# Designing a minibinder against a DUF3168 domain-containing protein

The target is a DUF3168 domain-containing protein from an unclassified Clostridium.

Target sequence: MITVKNPVLDVFEKWLSNMQSIKGITCSMQKSAIPNKYPYSTIYMMGAPGNKWDLDGNESAIIPAFQVDSYAKGQKALSKAYEIDNISHQAMTEMGFRRTYGPEQIEGSDKTVVRVVSRYNRLYCGESF

Starting binder: WDFDEDDSDETFVRKMREALRELQAMIAAGAASPSERRLARLLALLLRMIEGNSDPNYEYMRQDLRLIMRQQ

All structures and changes in binding here are predictions, not measurements.

## Round 1

Q: Binder Q63 grazes target Q30, and binder I68 rests against target L9, F12 and M29. Would Q63M/I68F make the modelled complex more or less stable?

A: Much less stable. No reliable binding arrangement emerges. Phenylalanine may be too bulky for this hydrophobic patch, though either substitution could be responsible.

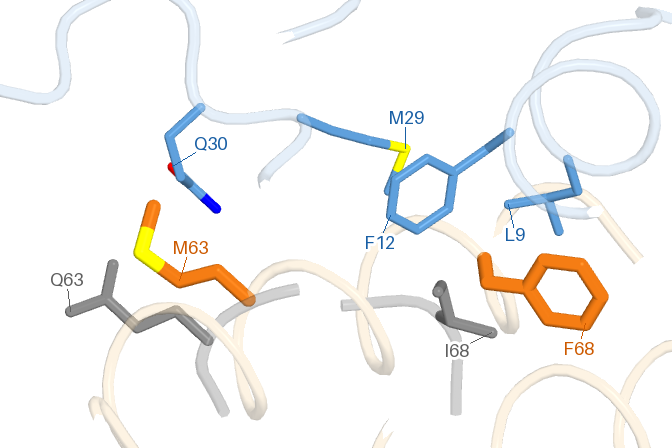
Q63M/I68F overlaid on the baseline pose by target L9, F12, M29 and Q30, with old side chains gray, new ones orange and target residues blue. These views use one predicted model apiece and draw its polar contacts as dashes; only those that persist from model to model count as bonds in the text.

## Round 2

Q: In the binder's second helix, R38 touches target L9 and pairs with D10, while L45 meets target L16 and S17. Does R38Q/L45Y reduce predicted affinity?

A: Yes, sharply, and the binder's placement becomes uncertain. Glutamine cannot keep the salt bridge, and tyrosine may crowd the target's helix.

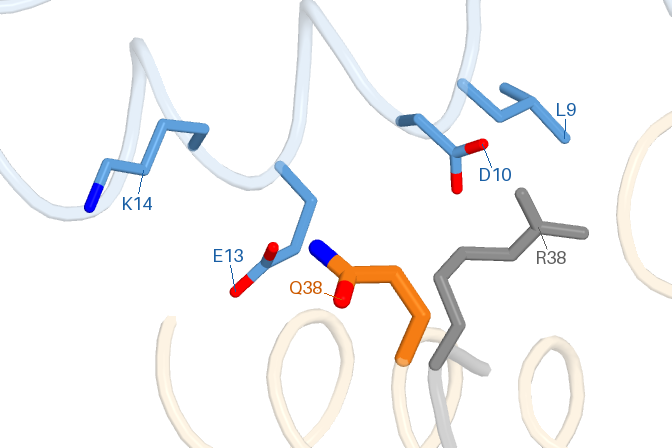
R38Q overlaid on the baseline pose, near target L9, D10, E13 and K14.

## Round 3

Q: Binder D64, in the third helix, hydrogen-bonds to target S28, Q30 and the M29 backbone. Is R38G/D64E, which also removes the arginine facing target D10, predicted to be neutral?

A: No, it's highly detrimental, leaving no credible docking. Glycine sacrifices the salt bridge and tends to loosen helices, while glutamate may overshoot its partners.

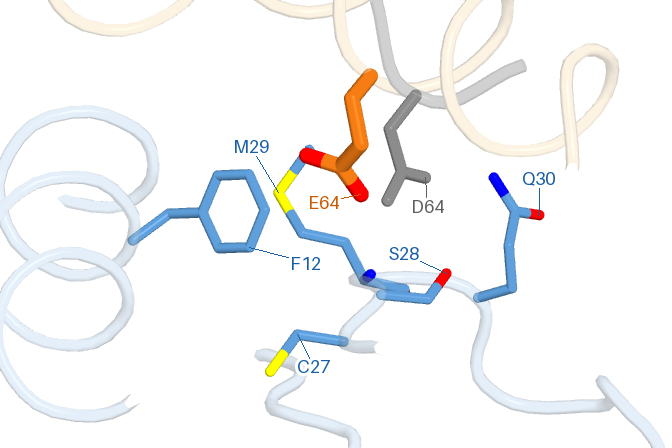
D64E overlaid on the baseline pose, near target F12 and C27 through Q30.

## Round 4

Q: Binder L46 lies against target F12 and L16, and loop residue P56 against target N36. What would L46K/P56I do to predicted stability?

A: The complex is less stable. K46 keeps both contacts and hydrogen-bonds to the target's C27 backbone, but I56 only brushes target T26 and K37, and binder N57 loses T26. Placing a charge on a hydrophobic surface may cost more than the new bond repays.

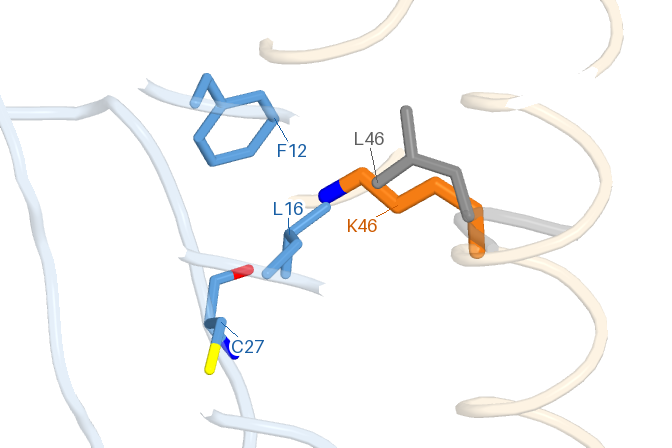
L46K beside target F12, L16 and C27.

## Round 5

Q: Binder L45 covers target L16 and S17, and binder D64 bonds along target S28 through Q30. Does L45E/D64Q weaken modelled binding?

A: Yes, affinity seems to decrease. The binder docks differently, with E45 near the like-charged target E94 and Q64 lacking a consistent partner. Losing both sets of contacts probably undermines the original arrangement.

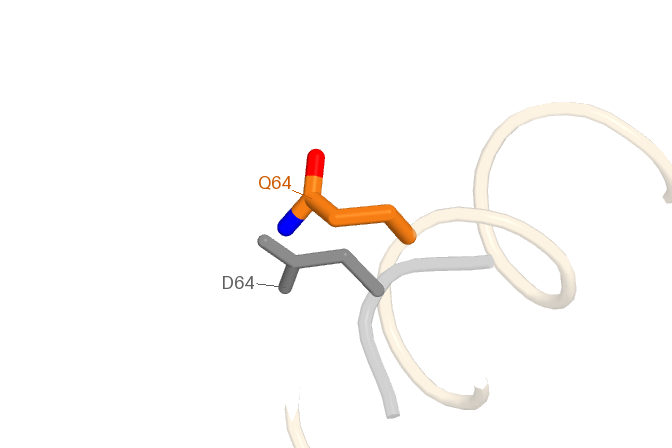
D64Q with the old binder overlaid on the new pose, where no target residue is close enough to draw.

## Round 6

Q: Binder L42 contacts target F12 and E13. The binder's loop residue N57 touches target Y40 and hydrogen-bonds to T26 and the N36 and K37 backbone. Is L42N/N57F neutral in the prediction?

A: No, it's very damaging, and no dependable complex forms. Asparagine is probably too polar for target F12, and phenylalanine cannot make side-chain hydrogen bonds.

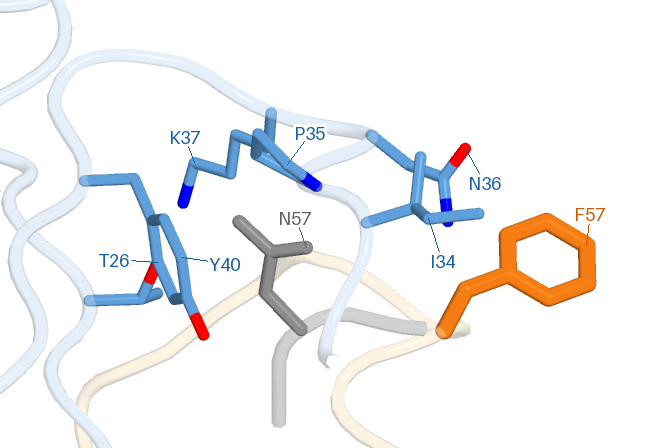
N57F overlaid on the baseline pose, near target T26, I34 through K37, and Y40.

## Round 7

Q: Binder R41 forms a salt bridge with target E13, and binder P56 touches target N36. With R41I/P56I, is the computed complex more or less stable?

A: Less stable. I41 still touches target E13 but cannot pair with its charge. The I56 backbone bonds to target K37, while binder N57 again loses target T26. Both P56I variants fall behind, hinting that proline usefully shapes the loop.

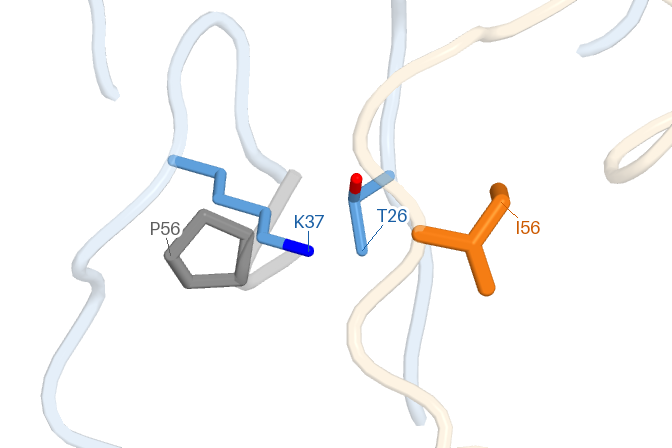
P56I near target T26 and K37, with the old binder overlaid on the new pose.

## Round 8

Q: R41N/Q63M replaces the binder's partner for target E13 and its light contact with target Q30. Does predicted affinity drop?

A: Yes, steeply, with no trustworthy pose. The lost salt bridge is a plausible cause, but Q63M also featured in round 1's decline.

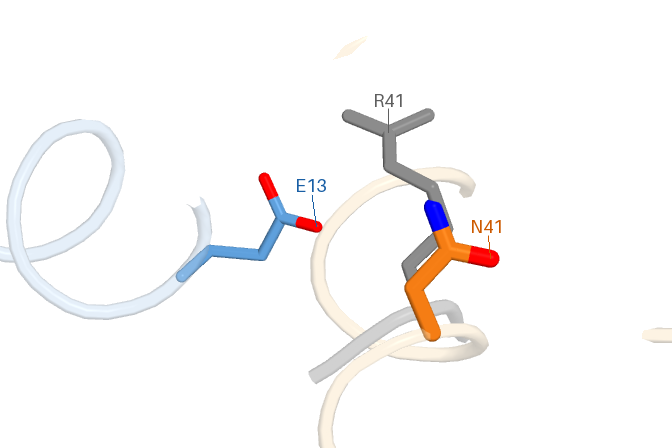
R41N overlaid on the baseline pose, near target E13.

## Round 9

Q: Binder R48 hydrogen-bonds to target Q20. Binder Y60 lies among target Q30, A33, I34 and Y40, bonding to the I34 backbone. Is R48E/Y60R expected to be neutral?

A: No, it's strongly detrimental, and the binder finds no convincing position. Reversing the charge at 48 or introducing one beside the target's partly hydrophobic surface at 60 could explain it.

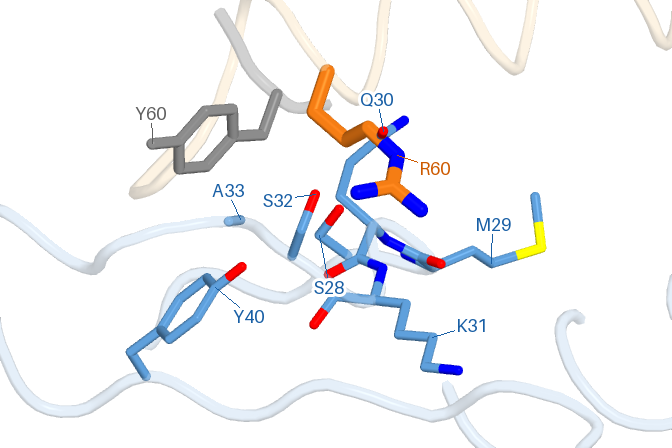
Y60R overlaid on the baseline pose, near target S28 through A33 and Y40.

## Round 10

Q: Binder R48 bonds to target Q20, and binder N57 to target T26, N36 and K37. Would R48K/N57D raise or lower predicted stability?

A: The complex is much more stable, and this becomes the baseline. K48 leans on target Q20, D57 only skims target T26 and N36, and binder L46 loses target F12 and L16. These contacts don't explain the gain, though added negative charge near target K37 may help.

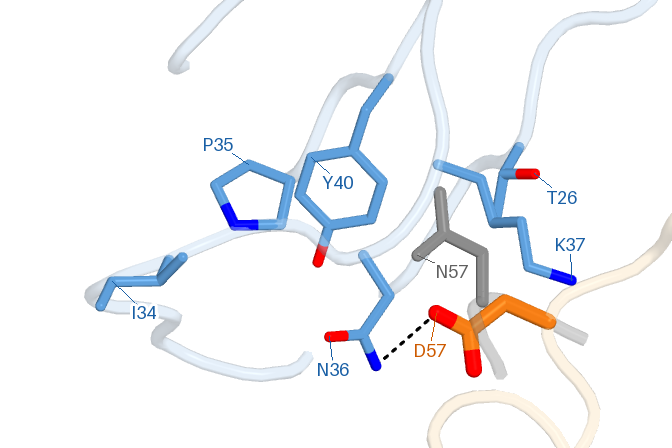
N57D beside target T26, I34 through K37, and Y40.

## Round 11

Q: The binder's loop residue D55 now forms a salt bridge and a backbone hydrogen bond with target K37, and binder L67 touches target M29. Does D55S/L67A reduce computed affinity?

A: Yes, considerably. S55 hardly reaches target K37, and both A67 and binder I68 lose target M29. Shorter side chains apparently give up a charge pair and hydrophobic cover together.

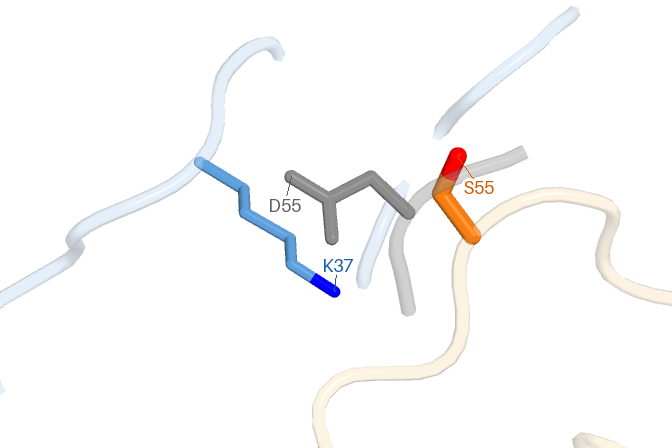
D55S beside target K37.

## Round 12

Q: Binder L42 sits on target F12 and E13, while loop residue N53 hydrogen-bonds to target T26 and the G24 backbone. Is L42V/N53E neutral for modelled binding?

A: No, it's severely detrimental, and docking becomes unreliable. Valine may be too short to cover target F12, and glutamate cannot donate hydrogen bonds as asparagine does.

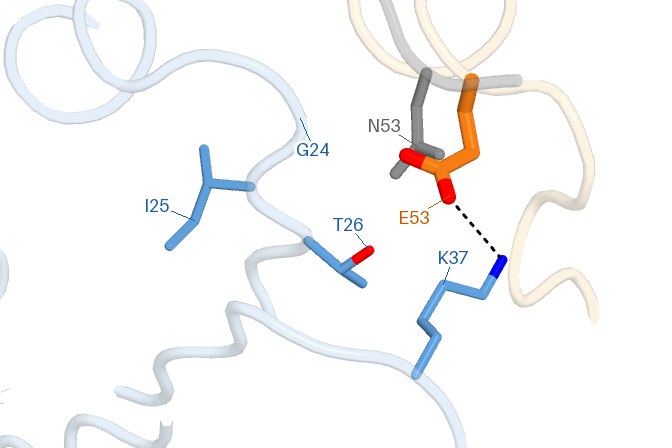
N53E near target G24, I25, T26 and K37.

## Round 13

Q: Binder N53 bonds to target G24 and T26, and binder D64 to target S28, M29 and Q30. Would N53L/D64S make the predicted complex more or less stable?

A: About equally stable, so the baseline stays. L53 still touches target G24, S64 keeps the bond to the target's M29 backbone, and binder I68 gains target L9 and F12. The lost hydrogen bonds seem dispensable or offset by this packing.

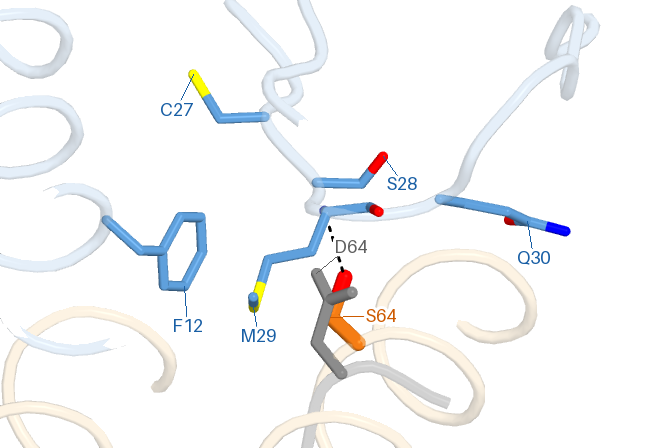
D64S beside target F12 and C27 through Q30.

## Round 14

Q: L42Y/D64N alters the binder's contacts with target F12 and E13 and its bonds to target S28 through Q30. Does it lower predicted affinity?

A: Yes, greatly, and no well-defined complex appears. Tyrosine's hydroxyl may fit poorly at position 42, though this round cannot separate the substitutions.

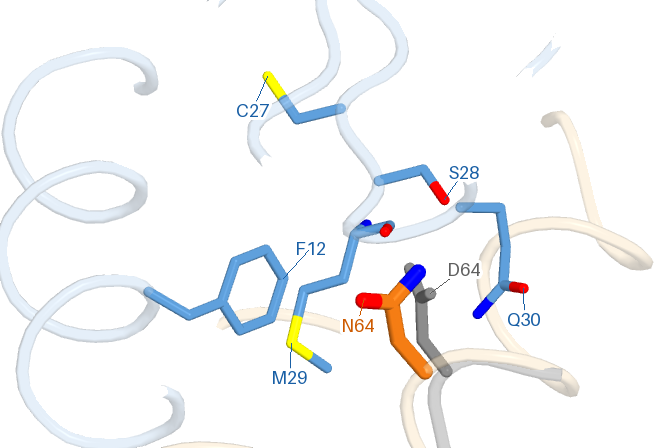
D64N overlaid on the baseline pose, near target F12 and C27 through Q30.

## Round 15

Q: Binder L42 meets target F12 and E13, whereas E59, in the third helix, has no lasting target contact. Is L42F/E59S predicted to be neutral?

A: No, it's beneficial, and it becomes the baseline. F42 keeps both contacts and adds target L9, while S59 stays off the interface. A large, wholly nonpolar ring probably suits this patch better than asparagine, valine or tyrosine, although E59S may contribute indirectly.

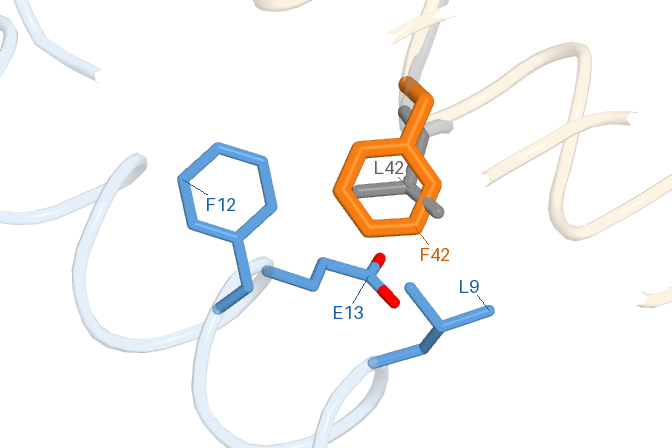
L42F beside target L9, F12 and E13.

## Round 16

Q: Binder Y60 now rests on target S28, Q30 and Y40, and binder D64 touches target F12 and bonds to S28, M29 and Q30. How would Y60V/D64N affect modelled stability?

A: The complex is more stable, making this the baseline. V60 settles against target T26 and S28, and N64 bonds to the backbone of target C27 and M29. An amide can both donate and accept hydrogen bonds, which may suit a strand edge. This also points to L42Y as round 14's problem, though the backgrounds differ.

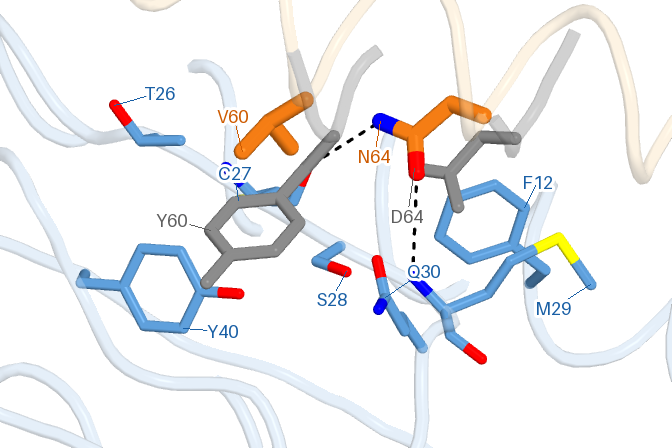
Y60V/D64N beside target F12, T26 through Q30, and Y40.

## Round 17

Q: Binder Q63 lightly contacts target Q30, and binder I68 covers target L9 and F12. Does Q63V/I68R reduce expected affinity?

A: Yes, substantially. V63 sits against target Q30, and R68 keeps target L9 but leaves F12. R68 also pairs with target E13, which binder R41 loses, so it seems to displace an existing salt bridge while sacrificing hydrophobic contact.

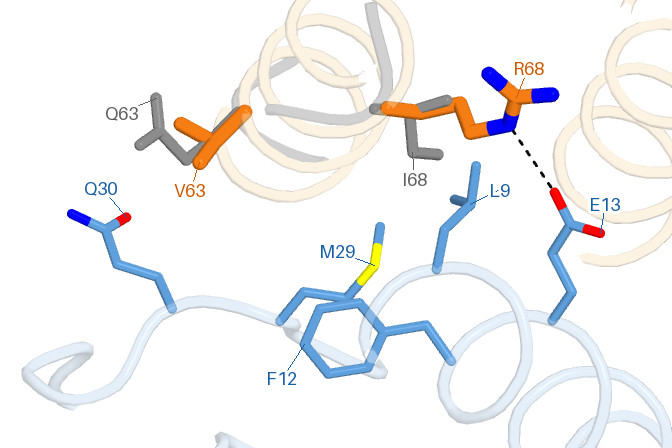
Q63V/I68R beside target L9, F12, E13, M29 and Q30.

## What the target wants

The best design comes from round 16, carries L42F/R48K/N57D/E59S/Y60V/D64N, and is predicted to bind far better than the starting binder.

Final binder: WDFDEDDSDETFVRKMREALRELQAMIAAGAASPSERRLARFLALLLKMIEGNSDPDYSVMRQNLRLIMRQQ

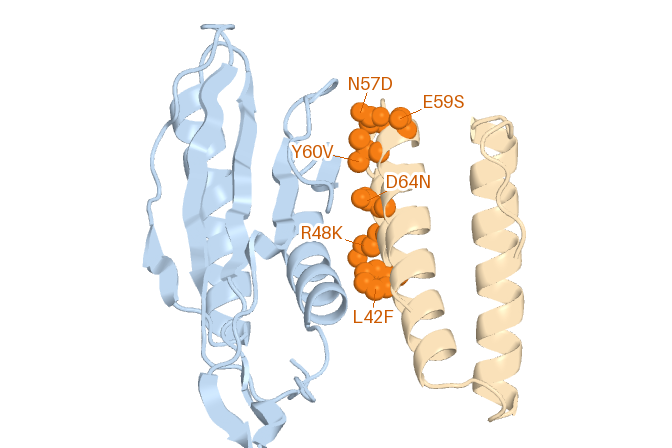
The final complex, with the target pale blue, the binder pale orange and side chains that differ from the start as orange spheres.

Substitutions always came in pairs, so each position's preference is an inference. The predictions favor hydrophobic cover for target L9, F12, L16 and M29, supplied by binder F42, L45, M49, L67 and I68. Around it, they favor binder R38 and R41 opposite target D10 and E13, K48 by target Q20, and acidic D55 and D57 by target K37, with proline retained between them. Along the target's strand, they favor a compact valine at binder position 60 and a short polar residue at 64, with asparagine bonding to the backbone in the best design.

The predictions disfavor breaking those salt bridges, putting charges at binder positions 45, 46 or 68, lengthening the side chain at 64, and using a small or polar residue at 42.